# Nanobody side chains against a RelE/ParE family toxin

Target, a type II toxin-antitoxin system RelE/ParE family toxin from Alphaproteobacteria: MTTPLKILNAVFYVTKTDKRPVREWLMDLSREDRRTIGEDIATLEFSWPVGKPRCSPIAGVTGLYEVRSNISSGRIARVLFVLIGSQMVLLHGFVKKTQKTPSKELDLAKSRMKEVKRHET

Starting nanobody (VHH): EVQLVESGGGLVQAGGSLRLSCAASGFSSDFTVMGWYRQAPGKQRVVVASITHSGSTYYPDSVKGRFTISRDNAKNTVYLQMNSLKPEDTAVYYCAKLDGSFGSSTVHWGQGTQVTVSS

Predicted structure:
Amino acid sequence: MTTPLKILNAVFYVTKTDKRPVREWLMDLSREDRRTIGEDIATLEFSWPVGKPRCSPIAGVTGLYEVRSNISSGRIARVLFVLIGSQMVLLHGFVKKTQKTPSKELDLAKSRMKEVKRHET
Amino acid sequence: EVQLVESGGGLVQAGGSLRLSCAASGFSSDFTVMGWYRQAPGKQRVVVASITHSGSTYYPDSVKGRFTISRDNAKNTVYLQMNSLKPEDTAVYYCAKLDGSFGSSTVHWGQGTQVTVSS
């Protein structure tokens, strides 16, 4: 009996023009920062559920989560994602020094989440 | 080729301690998560600790506070310190290494080391 080794599978959100914003955002970061973020996401894939401070649900938005990574120069990278079954769809990534997720970033992620849920398979 | 060699398993009385080691060799990817998993007879293999290259750790509630994962990057070795062992901790313990890019990761497993906790 083969035991499943990953609980979640991370995938990139894709726009209707075939762009992958989170992938593009990651590629603009340093290799070190990209590695840190990738490892935190992989930890979620293998160890879900994972709680604060690394991952938390977004209050009032069912299925939307934020993963936080401590990256270079004391910054915090944040990736918003939606769970669709076992898929962890990476919706939006940003770097902010504040503790609170700005409403602009949250609104973008909510819009993408609604789009992903319409195409759910 | 990635190779993982576990050591440090054995028989220990309840309340005792063991320290497992996992030496890793082979190529590396853009990022790596290493972990320890265990499998008791007739049960599924489950995570007991994981650690990233940067040192961030995770533990399920069943072992939190008793088990500690650490790494020595110079030796490419990951350790699992197991304290306050209980008979329920009896299992084969496997080292695992995750390599790969987002959504395209591969898991490498060690051969396993038996841990037996007697009453």
């Amino acid at each position: 009996m083969t035991t499943p080794l990953k609980i979640l599978n991370a995938v990139f959100y894709v726009t209707k023009t075939d762009k992958r914003p989170v992938r593009e955002w990651l590629m603009d970061l340093s290799r070190e920062d990209r590695r840190t973020i990738g490892e935190d996401i992989a930890t979620l894939e293998f160890s879900w559920p994972v709680g604060k401070p690394r991952c938390s649900p977004i209050a009032g938005v069912t299925g939307l989560y934020e993963v936080r990574s401590n990256i270079s120069s004391g910054r915090i990278a944040r990736v918003l994602f939606v769970l669709i079954g076992s898929q962890m769809v990476l919706l939006h990534g940003f770097v902010k020094k504040t503790q609170k997720t700005p409403s602009k970033e949250l609104d973008l992620a909510k819009s993408r989440m609604k789009e992903v849920k319409r195409h759910e398979t | 080729e990635v190779q993982l060699v576990e050591s440090g398993g054995g028989l220990v009385q309840a309340g005792g301690s063991l320290r497992l080691s996992c030496a890793a060799s082979g190529f590396s990817s853009d990022f790596t998560v290493m972990g320890w998993y265990r499998q008791a007879p007739g049960k599924q293999r489950v995570v007991v600790a994981s650690i990233t290259h940067s040192g961030s750790t995770y533990y399920p509630d069943s072992v939190k506070g008793r088990f500690t994962i650490s790494r020595d990057n110079a030796k490419n070795t990951v350790y699992l310190q197991m304290n306050s062992l209980k008979p329920e901790d009896t299992a084969v313990y496997y080292c695992a290494k995750l390599d790969g890019s987002f959504g395209s990761s591969t898991v490498h497993w060690g051969q396993g080391t038996q841990v037996t906790v007697s009453s």

The site centers on a helical stretch of the target that runs from charged Arg35 and Glu39, past small Gly38 and Ala42, to aromatic Phe46. Neighboring strands and loops complete the surface. Numbering is sequential along each chain, and all edits are to the binder. Because the structures are modeled, every effect on binding is a prediction, not a measurement.

## The three binding loops

Problem: What does V107L, in CDR3, do to the starting design?

Solution: It is predicted to strengthen binding greatly, and this design becomes the current lead. Valine lies against target Leu5 and Phe46, while the longer leucine keeps Phe46 and exchanges Leu5 for Lys6. Binder Tyr37, Val47 and Ser50 also close in on target Phe46, although binder Val33 leaves target Glu39. Better burial of the aromatic ring probably explains the gain.

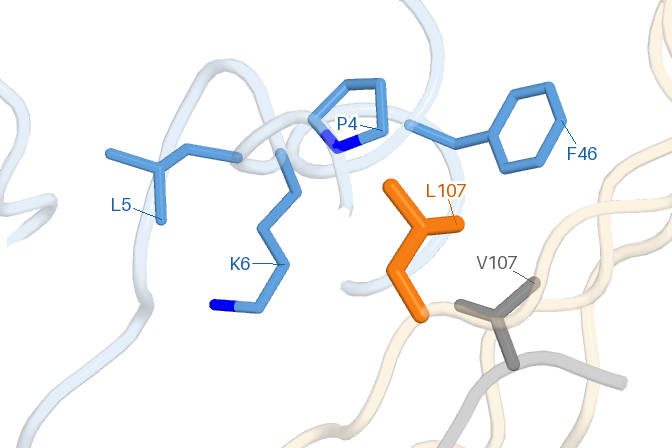
V107L, with the old side chain gray, the new one orange, and target Leu5, Lys6 and Phe46 blue. Throughout, dashed lines are the polar contacts of just the one model drawn; the text counts only contacts that most of the models share.

Problem: How does G35K+T52P, spanning CDR1 and CDR2, compare with the current lead?

Solution: The pair is predicted to be severely damaging and is dropped. In the lead, binder Gly35 grazes target Phe46, and binder Thr52 hydrogen-bonds to target Glu39. The edited nanobody cannot be placed reliably. Lysine may crowd the interface, and proline lacks threonine's hydroxyl, but their effects cannot be separated.

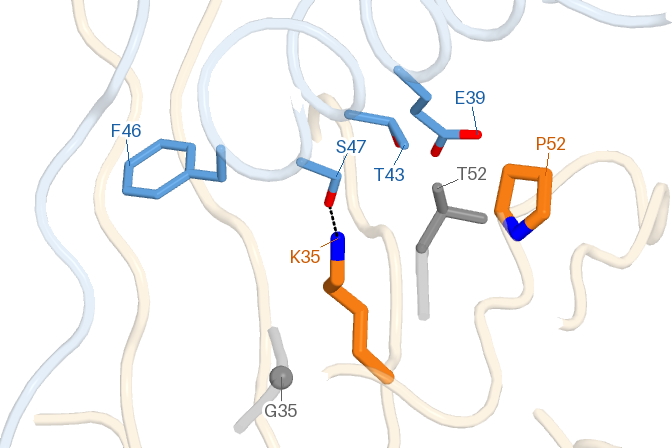
G35K+T52P with target Glu39, Thr43, Phe46 and Ser47.

Problem: What follows from F31I in CDR1?

Solution: The edit is predicted to be tolerated, with no clear change, so the current lead stays. Isoleucine rests on target Gly38 and Glu39 just as phenylalanine does, suggesting that either hydrophobic shape serves in this setting.

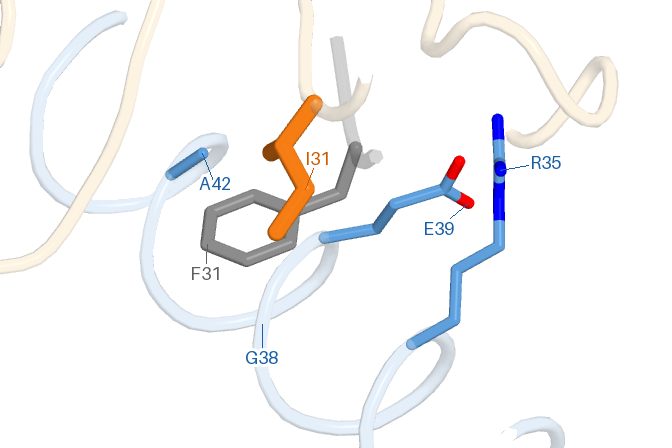
F31I beside target Arg35, Gly38, Glu39 and Ala42.

Problem: How does a design with T57Q in CDR2 fare?

Solution: Predicted binding is about the same, and the edit is not kept. Both residues hydrogen-bond to target Arg54 through their backbone, which probably makes the side chain less important. Elsewhere, binder Tyr58 gains target Thr43 and binder Phe31 loses target Glu39.

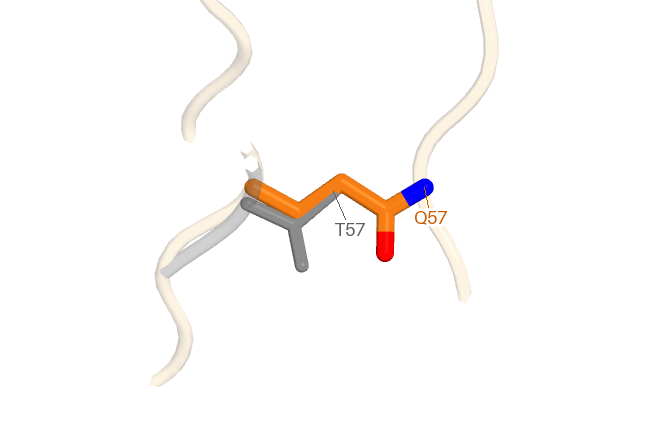
T57Q, with no target residue near enough to draw.

Problem: What is the effect of S54Y, also in CDR2?

Solution: It is predicted to weaken binding, so serine stays. Serine hydrogen-bonds to target Glu39, whereas tyrosine only leans on target Thr36 and Glu39. Binder Thr52 also loses its bond to that glutamate. A new backbone bond from binder His53 apparently cannot replace these hydroxyl interactions.

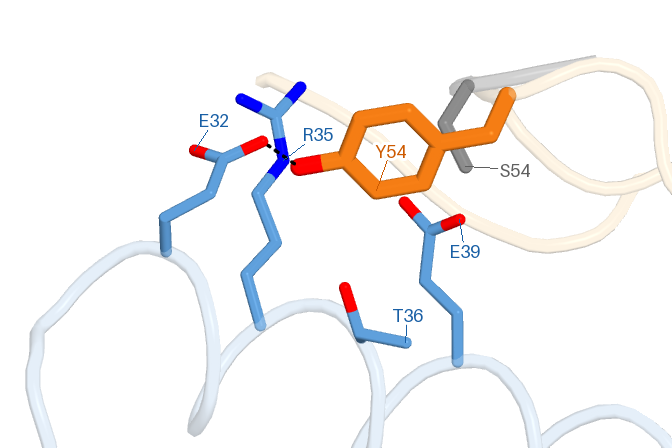
S54Y near target Arg35, Thr36 and Glu39.

## The face of the target helix

Problem: What happens when H53N in CDR2 and G100F in CDR3 come together?

Solution: H53N+G100F is predicted to be advantageous, and both edits enter the current lead. Binder position 53 only brushes target Glu39, before and after. Binder Gly100 has no lasting contact, but phenylalanine spreads over target Ile41, Ala42 and Glu45. Meanwhile binder Phe31 moves from target Gly38 and Glu39 to Arg35. The added aromatic packing may contribute, though neither edit is tested alone.

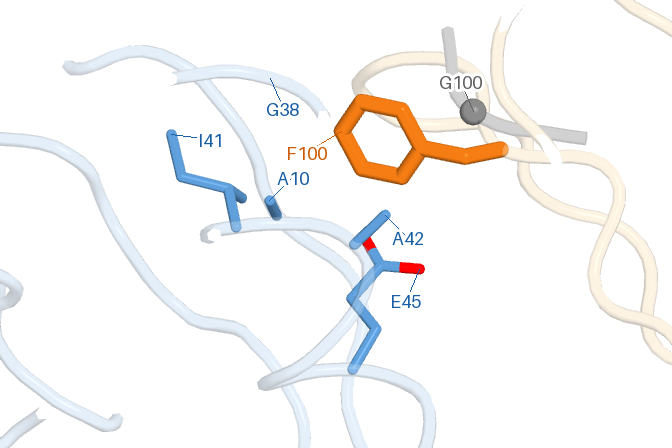
G100F with target Gly38, Ile41, Ala42 and Glu45.

Problem: Where does V33Y+S54Y, placing tyrosines in CDR1 and CDR2, rank?

Solution: Far below the current lead: it is predicted to weaken binding sharply. Binder Val33 covers target Ala42 and Phe46, while its replacement meets Phe46 and Ser47. Binder position 54 abandons its bonds to target Glu39, bonding to Asp40 and touching Arg54 instead. The nanobody shifts, and its Tyr37 loses hold of target Phe46. The added bulk seems incompatible with the original fit.

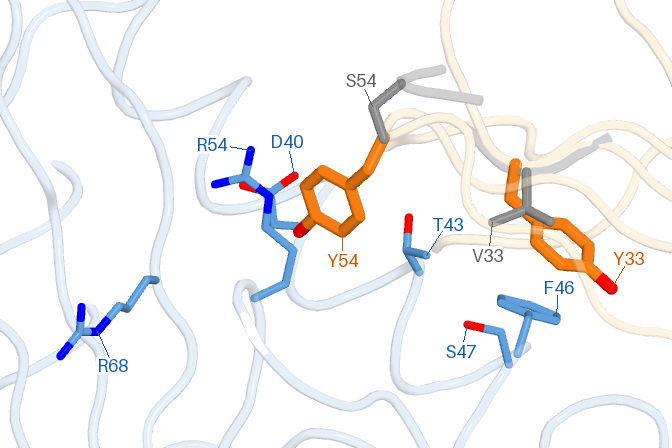
V33Y+S54Y, with the old binder laid onto the new pose, near target Asp40, Phe46, Ser47 and Arg54.

Problem: What does a positive charge, S54K, do in CDR2?

Solution: This edit is predicted to be damaging and is set aside. Serine bonds to target Glu39 through both backbone and side chain. Lysine lies along target Arg35 and Glu39 and bonds to Thr36, forming no salt bridge. As with tyrosine, a long side chain appears to suit this spot less than a short hydroxyl.

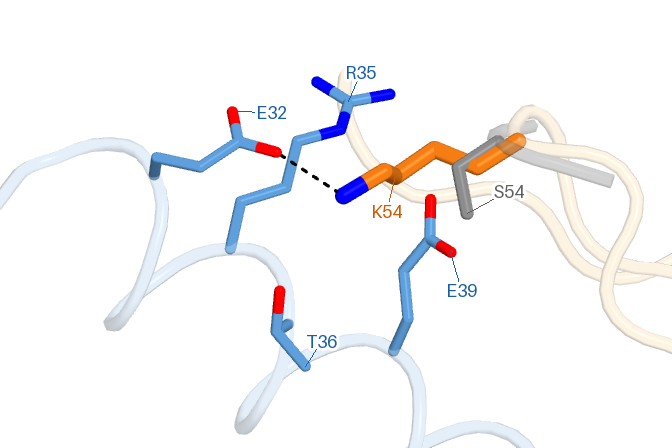
S54K beside target Arg35, Thr36 and Glu39.

Problem: And a negative charge in the same loop, T52D?

Solution: Binding is predicted to weaken greatly, and threonine stays. Binder Thr52 both touches and hydrogen-bonds to target Glu39, whereas the aspartate design has no dependable bound arrangement. Replacing a hydrogen-bond donor with a carboxylate plausibly turns attraction into repulsion.

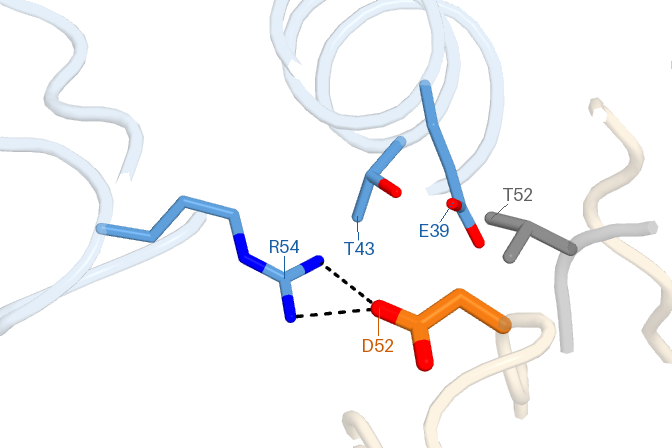
T52D with target Glu39, Thr43 and Arg54.

## Around target Phe46

Problem: How does G35Q in CDR1 affect the current lead?

Solution: It is predicted to be highly damaging and is not adopted. Glycine just reaches target Phe46. Glutamine adds a hydrogen bond to target Ser47, but the nanobody shifts, and its Val33 leaves target Ala42 and Phe46 for Glu39. Position 35 probably has little room for a side chain, consistent with the earlier design containing G35K.

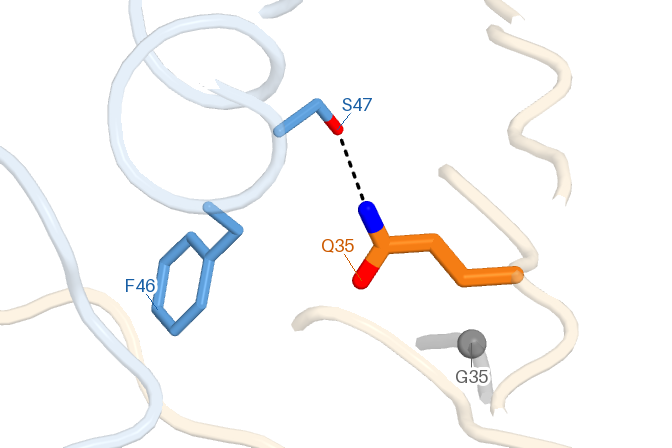
G35Q next to target Phe46 and Ser47.

Problem: What comes of exchanging isomers with L98I in CDR3?

Solution: The exchange is predicted to weaken binding greatly, so leucine remains. Both isomers contact target Phe46, but with isoleucine, binder Val33 and Tyr37 lose their packing against that ring. Branching closer to the backbone may disturb the surrounding cluster, and a new contact from binder Ser105 to the ring apparently does not compensate.

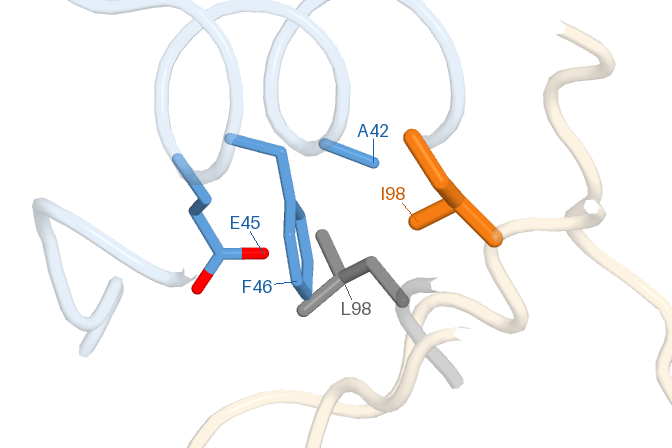
L98I with target Ala42, Glu45 and Phe46.

Problem: What does S50G in CDR2 change?

Solution: A large loss of binding is predicted, and the lead is unchanged. Serine sits against target Phe46 and hydrogen-bonds to target Ser47. Glycine loses the bond and scarcely reaches the ring, while binder Phe102 loses target Leu26 and Ile41. This small polar side chain seems to help seat the wider interface.

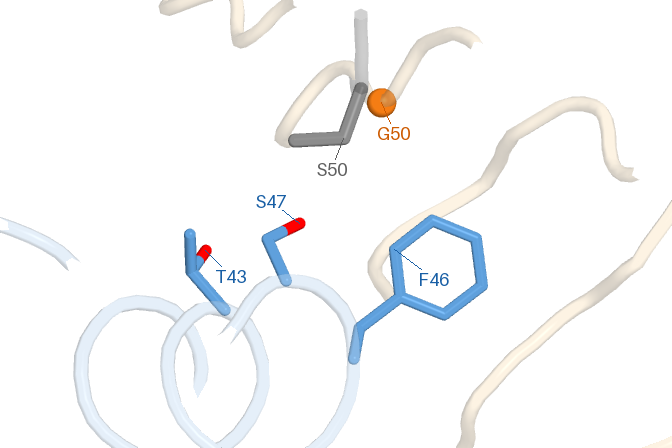
S50G near target Thr43, Phe46 and Ser47.

Problem: How does A96L, at the base of CDR3, perform?

Solution: It is predicted to be very damaging and is discarded. Alanine fits against target Phe46, whereas leucine merely skims target Pro4. Binder Ser50 and Ser54 lose their bonds to target Ser47 and Glu39, respectively. Despite some new contacts elsewhere, leucine is probably too large for this space.

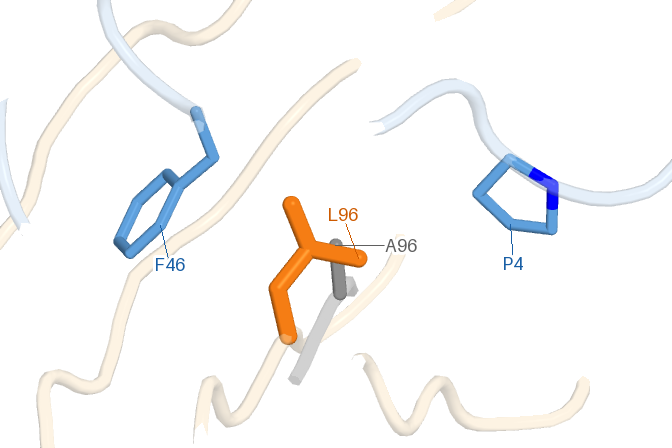
A96L with target Pro4 and Phe46.

## Along target Arg35 and Glu39

Problem: What does F31I do in the current lead, which carries V107L+H53N+G100F?

Solution: Here it is predicted to strengthen binding, and it is carried forward. Binder Phe31 now contacts only target Arg35, while isoleucine reaches Arg35, Gly38 and Glu39. The same edit is neutral before H53N+G100F, when phenylalanine still covers the latter two. Its value therefore seems to lie in restoring that packing.

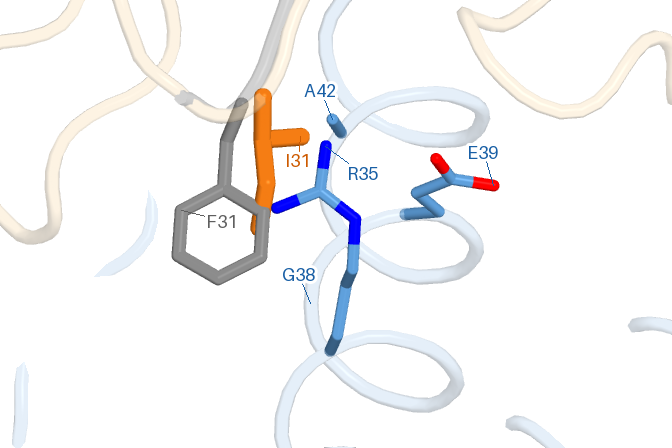
F31I with target Arg35, Gly38, Glu39 and Ala42.

Problem: What is the result of D30G, next door in CDR1?

Solution: It is predicted to be tolerated, without clear benefit, so aspartate stays. Aspartate makes a salt bridge and a backbone hydrogen bond to target Arg35, which glycine hardly contacts. The contacts do not explain why losing both costs so little.

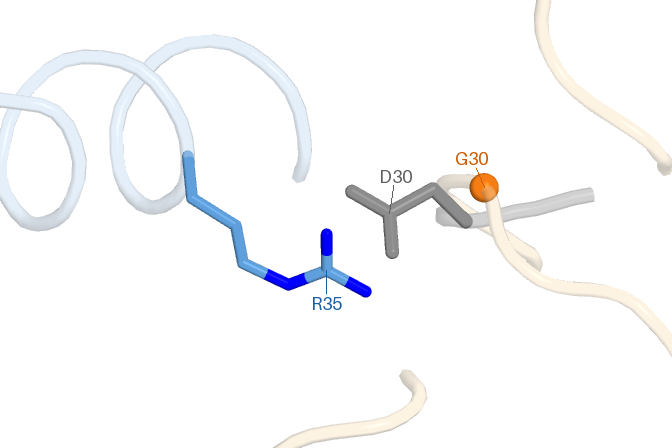
D30G beside target Arg35.

Problem: How does the current lead respond to T52Y in CDR2?

Solution: The edit is predicted to weaken binding severely and is rejected. Threonine's hydrogen bond and packing with target Glu39 give way to a complex that cannot be modeled with confidence. Tyrosine also has a hydroxyl, but much farther from the backbone. Together with the proline and aspartate designs, this suggests a need for a compact donor.

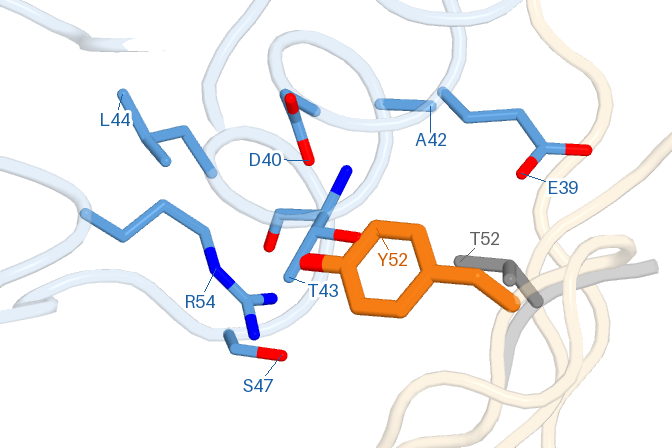
T52Y, laid onto the earlier design's pose, with target Glu39, Asp40, Thr43 and Arg54.

## The whole interface

The best design carries F31I+H53N+G100F+V107L. It has a confidently modeled interface and is predicted to bind far better than the start.

Its sequence: EVQLVESGGGLVQAGGSLRLSCAASGFSSDITVMGWYRQAPGKQRVVVASITNSGSTYYPDSVKGRFTISRDNAKNTVYLQMNSLKPEDTAVYYCAKLDFSFGSSTLHWGQGTQVTVSS

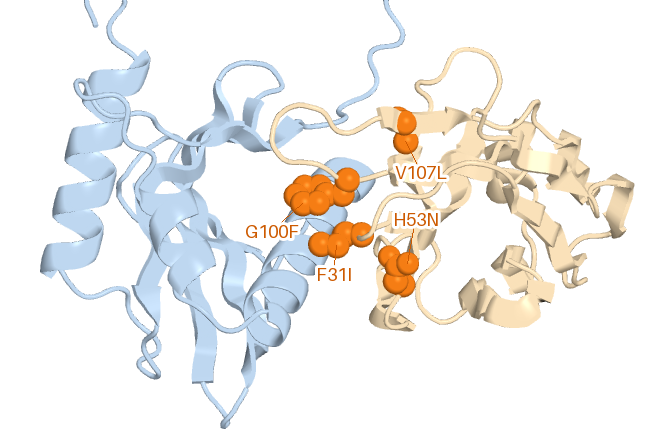
The final complex, with the target pale blue, the binder pale orange and side chains that differ from the start as orange spheres.

The predictions favor a close enclosure of target Phe46 by binder Val33, Tyr37, Val47, Ser50, Ala96, Leu98 and Leu107. Shape appears to matter as much as hydrophobicity: leucine is preferred at binder positions 98 and 107, small residues at 35 and 96, and a serine at 50 that bonds to target Ser47.

At target Glu39, they favor the short hydroxyl side chains of binder Thr52 and Ser54. Hydrophobic binder Ile31, Phe100 and Phe102 cover the helix and its surroundings, although the phenylalanines are not tested individually. Binder positions 30 and 57 tolerate the edits tried.

The predictions argue against bulk at binder positions 35, 52, 54 and 96, a negative charge facing target Glu39, and new contacts gained at the expense of the packing around target Phe46.